Target, an HNH nuclease domain-containing protein: MEALRKKADDLFFEACRKKYGERCLICGRLYDKAHHFFCKGMFQHLRYDLDNGVNLCMTHHSMIHQTGEKKVVENQIIEIRGKDWFNDLRRRANNMPHSFKSKKWYQDNITRLKEYIYEKNQEEKN

Starting nanobody (VHH), numbered sequentially along the chain: QVQLVESGGGLVQAGGSLRLSCAASRSDVRLYYVGWYRQAPGKQRELVADINLFGTTNYADSVKGRFTIARDNAKNTAYLQMNSLKPEDTAVYYCNALVYGGGEESLWGQGTQVTVSS

Folding the sequences together gives this model.
């Protein structure tokens, strides 16, 4: 199970890089890594949902971990991506599935993420 | 499918001004980051100025106080006002933008020549 989780995690970050590029959503500088908008601790069913990923630079990623700055960064993300994105993602966050974190759930996410990355790699060649 | 179109370049005397524009070819994509880069012959492309969706700007030291970047979100357009131009500002200027909902995450314009004569 731990090996599957690590593989899915690595693919999620690569898929976010392919989907959103290597630039911070907020400032356009080089990103550090994808941030989970709805945190993976409380919203584990969204762990591999690409709409839940936000590429942030080290500075803006840091601000999310600091009291008083987190809400500023989150509001900026919502402003950029839009309310339709946020409302849909929030709806999915509040709709906890009956089953996730199984071997099959990880394997399904791995398959889906690999397919996404493959499609993006083909688009780059063309 | 989405392209950036630069305009406003040309030939100008030292001390003169030019205003560059960068617009997306489609109105249904939003530019949330716009940067102007320039490349002189034999040199690497360098960032001149950029602006994010919230109006936060950054300038290269060589252009501070002379160049101003601005955006008009209603027109999906960014502008680079270049004042007090020097021969050293001679270059091809490129617009770079990040879009949400477009095809490419990062888009580059084809460039516009700015030539400053002494």
């Amino acid at each position: 199970m731990e090996a599957l989780r690590k593989k899915a995690d690595d693919l999620f970050f690569e898929a976010c890089r392919k989907k959103y590029g290597e630039r911070c959503l907020i400032c356009g500088r080089l990103y550090d890594k994808a941030h989970h908008f709805f945190c993976k601790g409380m919203f584990q069913h969204l762990r591999y949902d690409l709409d839940n990923g936000v590429n942030l630079c080290m500075t803006h990623h840091s601000m999310i971990h600091q009291t008083g700055e987190k809400k500023v960064v989150e509001n900026q993300i919502i402003e950029i991506r839009g309310k339709d994105w946020f409302n849909d993602l929030r709806r999915r966050a509040n709709n906890m599935p009956h089953s996730f974190k199984s071997k099959k759930w990880y394997q399904d996410n791995i398959t889906r993420l690999k397919e996404y990355i493959y499609e993006k790699n083909q688009e780059e060649k063309n | 499918q989405v392209q950036l179109v630069e305009s406003g370049g040309g030939l100008v005397q030292a001390g003169g001004s030019l205003r560059l524009s960068c617009a997306a070819s489609r109105s249904d994509v939003r530019l949330y980051y716009v940067g102007w880069y320039r490349q002189a012959p034999g040199k690497q492309r360098e960032l001149v100025a950029d602006i994010n969706l919230f109006g936060t700007t950054n300038y290269a030291d060589s252009v501070k106080g002379r160049f101003t970047i601005a955006r008009d979100n209603a027109k999906n357009t960014a502008y680079l006002q270049m004042n007090s131009l020097k021969p050293e500002d001679t270059a091809v200027y490129y617009c770079n933008a990040l879009v949400y909902g477009g095809g490419e995450e990062s888009l580059w314009g084809q460039g516009t020549q700015v030539t400053v004569s002494s």

All structures and binding outcomes described here were computational predictions, and none was measured.

## Round 1: S106D

S106, in the binder's CDR3, only grazed target R23 before it was changed to aspartate. The modelled interface improved greatly, and this variant became the incumbent.

D106 formed a salt bridge with target R23, probably because its carboxylate offered the arginine a complementary charge that serine lacked. Elsewhere in CDR3, Y100 gained packing against target Y20, and the backbones of G102 and E104 formed hydrogen bonds with target K19, suggesting that the loop had settled more closely.

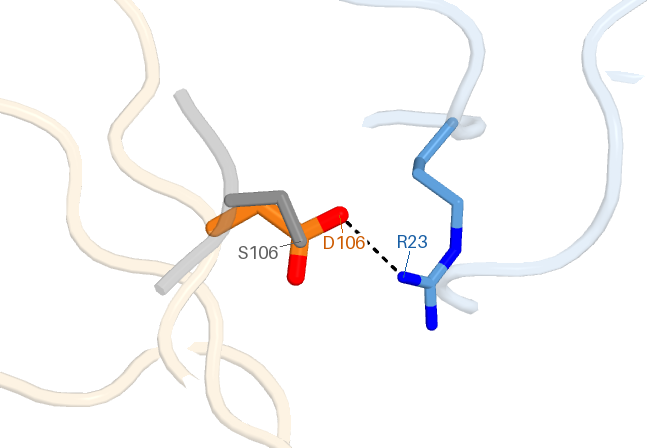
S106D beside target R23, with the old side chain in gray, the new one in orange and the target in blue. Only one of the repeated predictions is pictured each time, with dashes for its possible hydrogen bonds; the discussion ignores those that don't recur across predictions.

## Round 2: Y33H

Histidine replaced Y33, a CDR1 residue that lay against target loop residues C27 and G28. The result was a large deterioration of the modelled interface, so Y33 stayed.

H33 kept that packing and added a hydrogen bond to the backbone of target C27, while binder N58 lost contact with target R29. The new bond apparently could not substitute for the broader tyrosine ring.

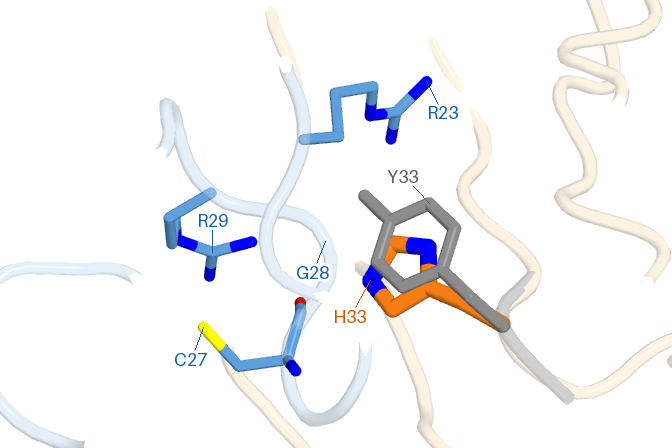
Y33H with target R23, C27, G28 and R29.

## Round 3: L98I

L98 in CDR3, which rested against target R23, was changed to isoleucine. The modelled interface deteriorated sharply, and the incumbent was retained.

The variant could not be placed on the target with confidence, leaving no contacts to interpret. Isoleucine matches leucine in size but branches closer to the backbone, so shape may have mattered here beyond hydrophobicity.

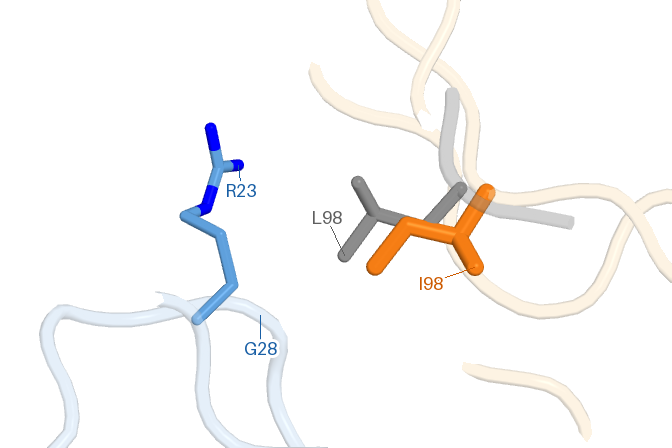
L98I with target R23 and G28.

## Round 4: L98P

The same binder leucine, the packing partner of target R23, was next replaced with proline. Again the modelled interface deteriorated greatly, and L98 was kept.

No reliable binding pose emerged. Proline restricts the backbone and lacks an amide hydrogen, so it may have distorted the base of CDR3 as well as losing leucine's fit.

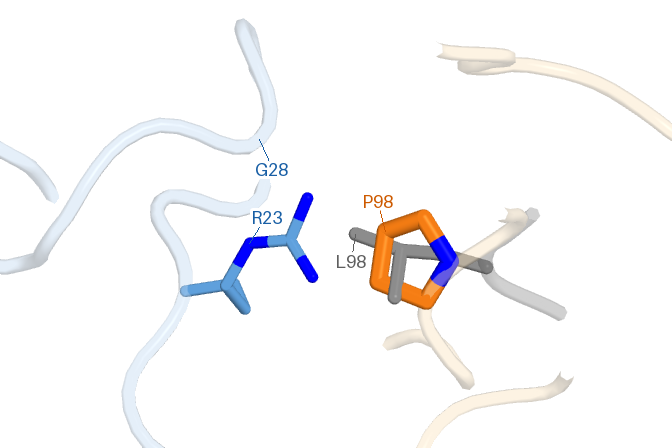
L98P laid onto the earlier design's pose, with target R23 and G28.

## Round 5: Y100E

Y100 in CDR3 packed against target Y20 and R81, both in helices, and was mutated to glutamate. Relative to the incumbent, the modelled interface deteriorated severely, and the mutation was dropped.

The prediction gave no dependable placement for the binder. Although glutamate could in principle pair with an arginine, this site probably depended on an aromatic ring lying against the target side chains.

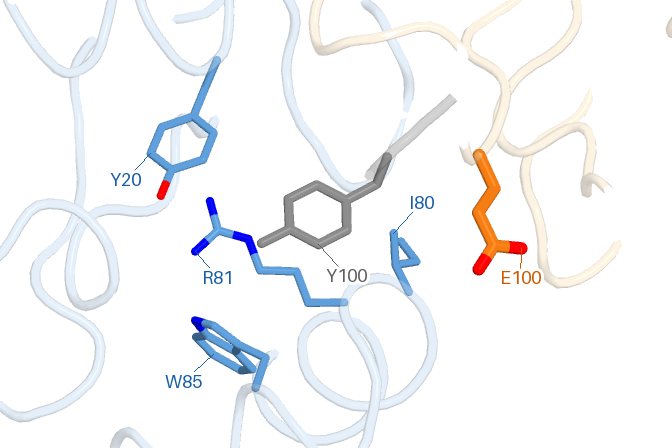
Y100E laid onto the earlier design's pose, with target Y20, I80, R81 and W85.

## Round 6: L31M+G101T

L31 in CDR1 became methionine and G101 in CDR3 became threonine; neither original residue touched the target consistently. The modelled interface improved, and both mutations joined S106D in the incumbent.

M31 and T101 made no lasting target contacts either. Binder E104 gained a hydrogen bond to the backbone of target G21, while binder N58 lost its packing against target R29, evidently a dispensable contact. An indirect effect on loop shape was plausible, but neither mutation could be credited alone.

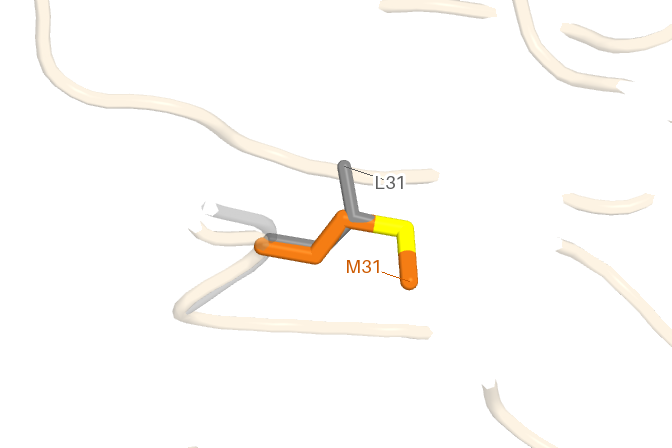
L31M, with no target residue near enough to be drawn.

## Round 7: L53Q+F54G

In CDR2, glutamine replaced L53, which touched target I80, and glycine replaced F54, which lay across Q76, E79 and I80 of a target helix. A large deterioration of the modelled interface followed, and neither mutation was kept.

Q53 still reached target I80, but G54 had no stable contact. Hydrogen bonds from binder N52 and E104 to the backbones of target I26 and G21, respectively, also disappeared. Loss of the phenyl ring was a likely contributor, although it was not tested separately here.

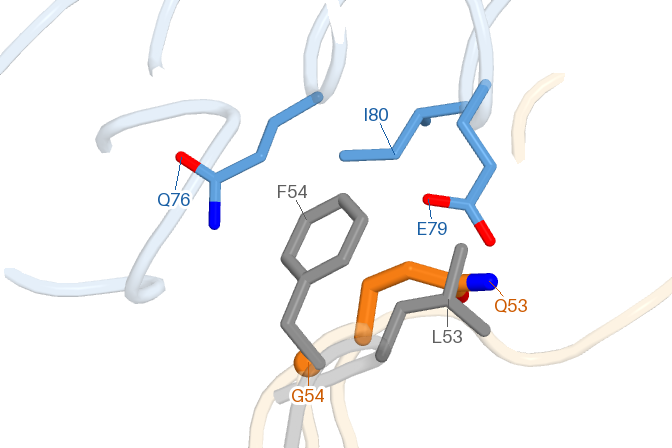
L53Q+F54G with target Q76, E79 and I80.

## Round 8: Y32N

Y32 in CDR1, which leaned on target L25 and I80, was changed to asparagine. The modelled interface was about as good as before, and the incumbent stood.

N32 kept contact with target I80 but not L25, and binder E104 lost its hydrogen bond to target G21. A large ring seemed unnecessary at this position, despite its hydrophobic neighbours.

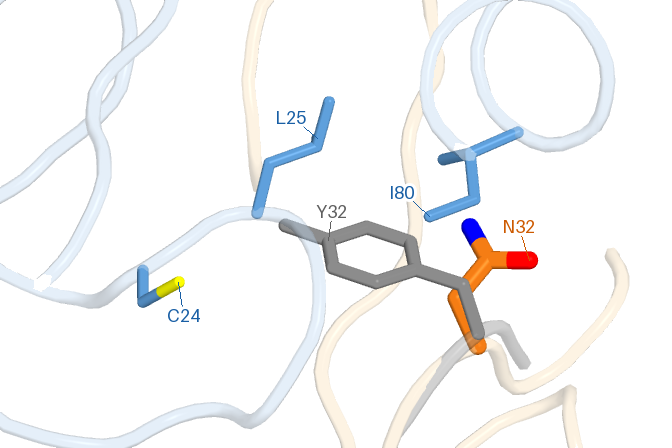
Y32N with target C24, L25 and I80.

## Round 9: Y32K+L53R

Lysine replaced binder Y32, which contacted target L25 and I80, while arginine replaced binder L53, which also sat by I80. Together they made the modelled interface deteriorate greatly, and both were discarded.

No trustworthy pose was obtained. Crowding positive charges around a hydrophobic patch may have been costly, since charged groups resist losing their surrounding water, but the share of each mutation remained unknown.

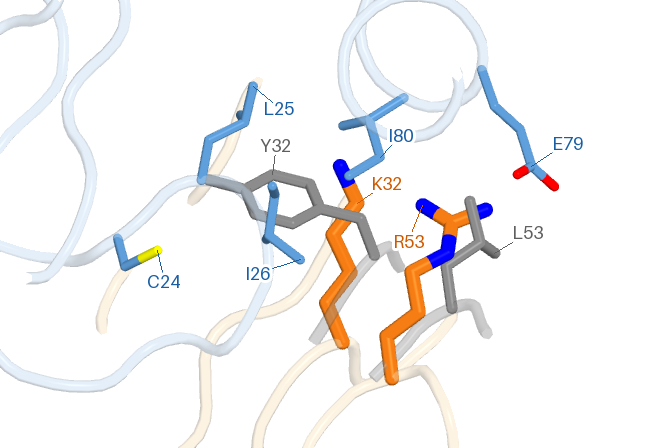
Y32K+L53R with target C24, L25, I26, E79 and I80.

## Round 10: E105L

E105, a CDR3 residue without a persistent target contact, became leucine. The modelled interface held roughly level, and E105 was retained.

L105 did not engage the target either, and the hydrogen bond from binder E104 to target G21 was lost at little apparent cost. The added hydrophobic surface probably had nothing to pack against.

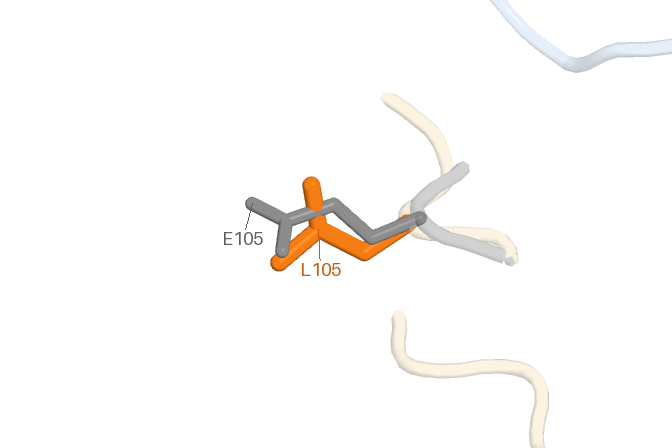
E105L, with no target residue close enough to show.

## Round 11: E104G

Glycine replaced E104 in CDR3. The glutamate had packed against target Y20, hydrogen-bonded to the backbone of target G21 and shared a backbone-to-backbone hydrogen bond with target K19. The modelled interface improved, and E104G was carried forward with L31M+G101T+S106D.

G104 kept only the backbone bond to target K19, so the contacts did not explain the gain. Glycine's flexibility may have let the loop make that bond with less strain.

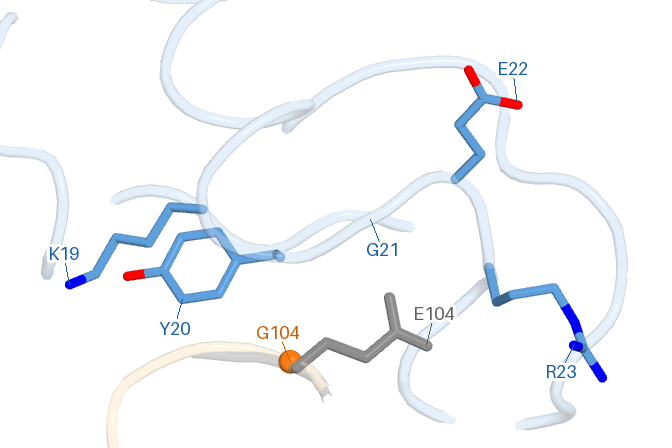
E104G with target K19, Y20, G21, E22 and R23.

## Round 12: F54Y+G103R

F54 in CDR2, seated on target Q76, E79 and I80, became tyrosine, and G103 in CDR3, which only brushed target K19 and Y20, became arginine. The modelled interface deteriorated by a wide margin, leaving the incumbent in place.

Y54 packed against and hydrogen-bonded to target Q76 and E79 but lost I80. R103 lay against target K19 and formed a salt bridge with target E123, while approaching the like charge of target K120. Binder N52 and G102 lost their hydrogen bonds to target I26 and K19, respectively. The new polar contacts apparently did not offset these disruptions, and either mutation could have been responsible.

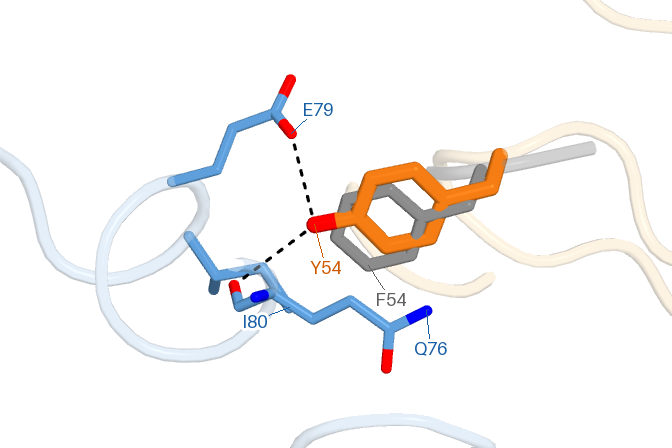
F54Y with target Q76, E79 and I80.

## Round 13: Y32N

Binder Y32, still against target L25 and I80, was again changed to asparagine, now with E104G present. No appreciable improvement or deterioration appeared in the modelled interface, and Y32 stayed.

N32 touched target I80 and hydrogen-bonded to the backbone of target L25, while binder G102 lost its bond to target K19. As in round 8, the position appeared to tolerate a smaller, neutral side chain.

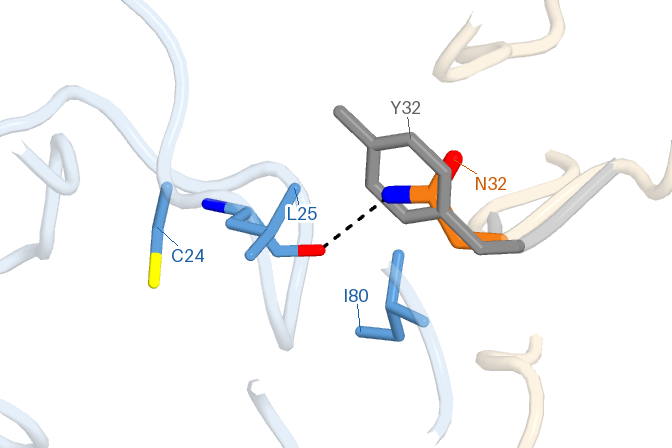
Y32N beside target C24, L25 and I80.

## Round 14: F54T

Threonine took the place of binder F54, whose ring spanned target Q76, E79 and I80. The modelled interface deteriorated, and phenylalanine was kept.

T54 reached only target Q76. Binder L53 picked up contact with target E79, but binder R30 lost its salt bridge to that residue. This single mutation isolated position 54 and suggested that a small side chain covered too little of the helix, consistent with round 7.

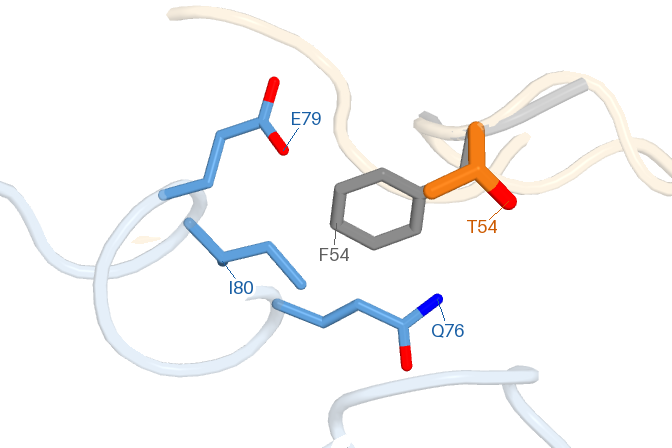
F54T with target Q76, E79 and I80.

## Round 15: Y33G+Y100F

Binder Y33, which covered target C27 and G28, became glycine, and binder Y100, which rested on target Y20 and R81, became phenylalanine. The modelled interface deteriorated steeply, and the pair was set aside.

G33 had no consistent contact, whereas F100 preserved the tyrosine's packing partners. The salt bridge between binder R30 and target E79 was also lost. Given round 2, removal of the Y33 ring was the likelier cause, but Y100F was never tested alone.

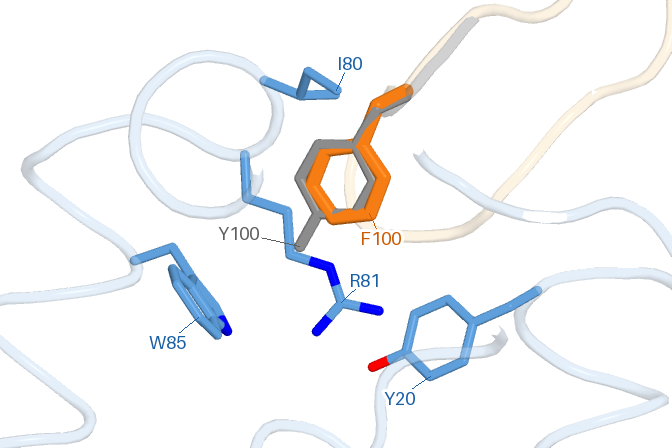
Y100F with target Y20, I80, R81 and W85.

## Round 16: V99I

V99 in CDR3, which had no regular contact with the target, was enlarged to isoleucine. This left the modelled interface essentially unchanged, and V99 remained.

I99 made no sustained contact either, so its extra carbon probably added nothing to the binding surface.

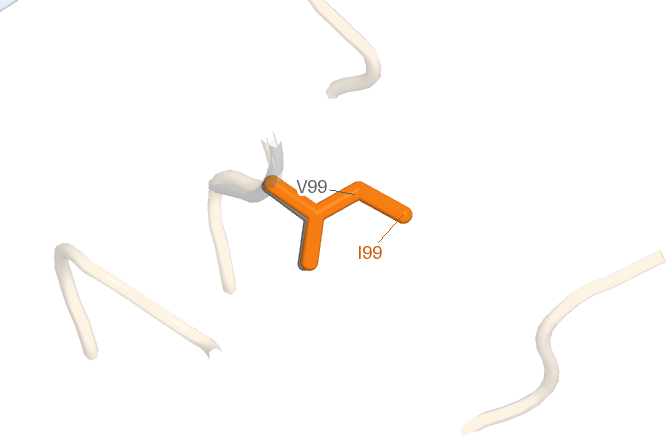
V99I, with no target residue within drawing distance.

## The best design and what the predictions favored

The best design carried L31M+G101T+E104G+S106D. Its modelled interface was confidently predicted and greatly improved over that of the starting nanobody.

Final sequence: QVQLVESGGGLVQAGGSLRLSCAASRSDVRMYYVGWYRQAPGKQRELVADINLFGTTNYADSVKGRFTIARDNAKNTAYLQMNSLKPEDTAVYYCNALVYTGGGEDLWGQGTQVTVSS

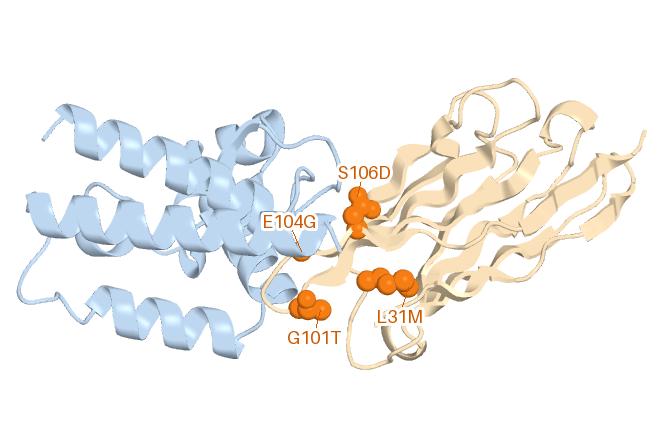
The final complex, with the target in pale blue, the binder in pale orange and the side chains that differ from the start as orange spheres.

The predictions favored acidic partners for the target's loop arginines: binder D106 for R23 and binder D50 for R29. Target R23 was also held by a hydrogen bond from binder N96 and packing from binder L98, where neither isoleucine nor proline served. Binder R30 paired with target E79, and binder N52 bonded to the backbone of target I26. The roles of R30, D50, N52 and N96 rested on contacts alone, since none was mutated.

Aromatic binder residues were preferred at three sites: Y33 over target C27 and G28, F54 across target Q76, E79 and I80, and Y100 against target Y20 and R81. Target K19 was engaged through the binder's backbone at G102 and G104, with glycine favored over glutamate at 104. The binder tolerated Y32N, V99I and E105L without benefit.

The predictions argued against shrinking those three aromatic residues or placing an acid at binder position 100 and, less certainly, against positive charges beside target L25 and I80. Added hydrogen bonds and salt bridges were not enough on their own: the favored designs also preserved the aromatic and leucine packing.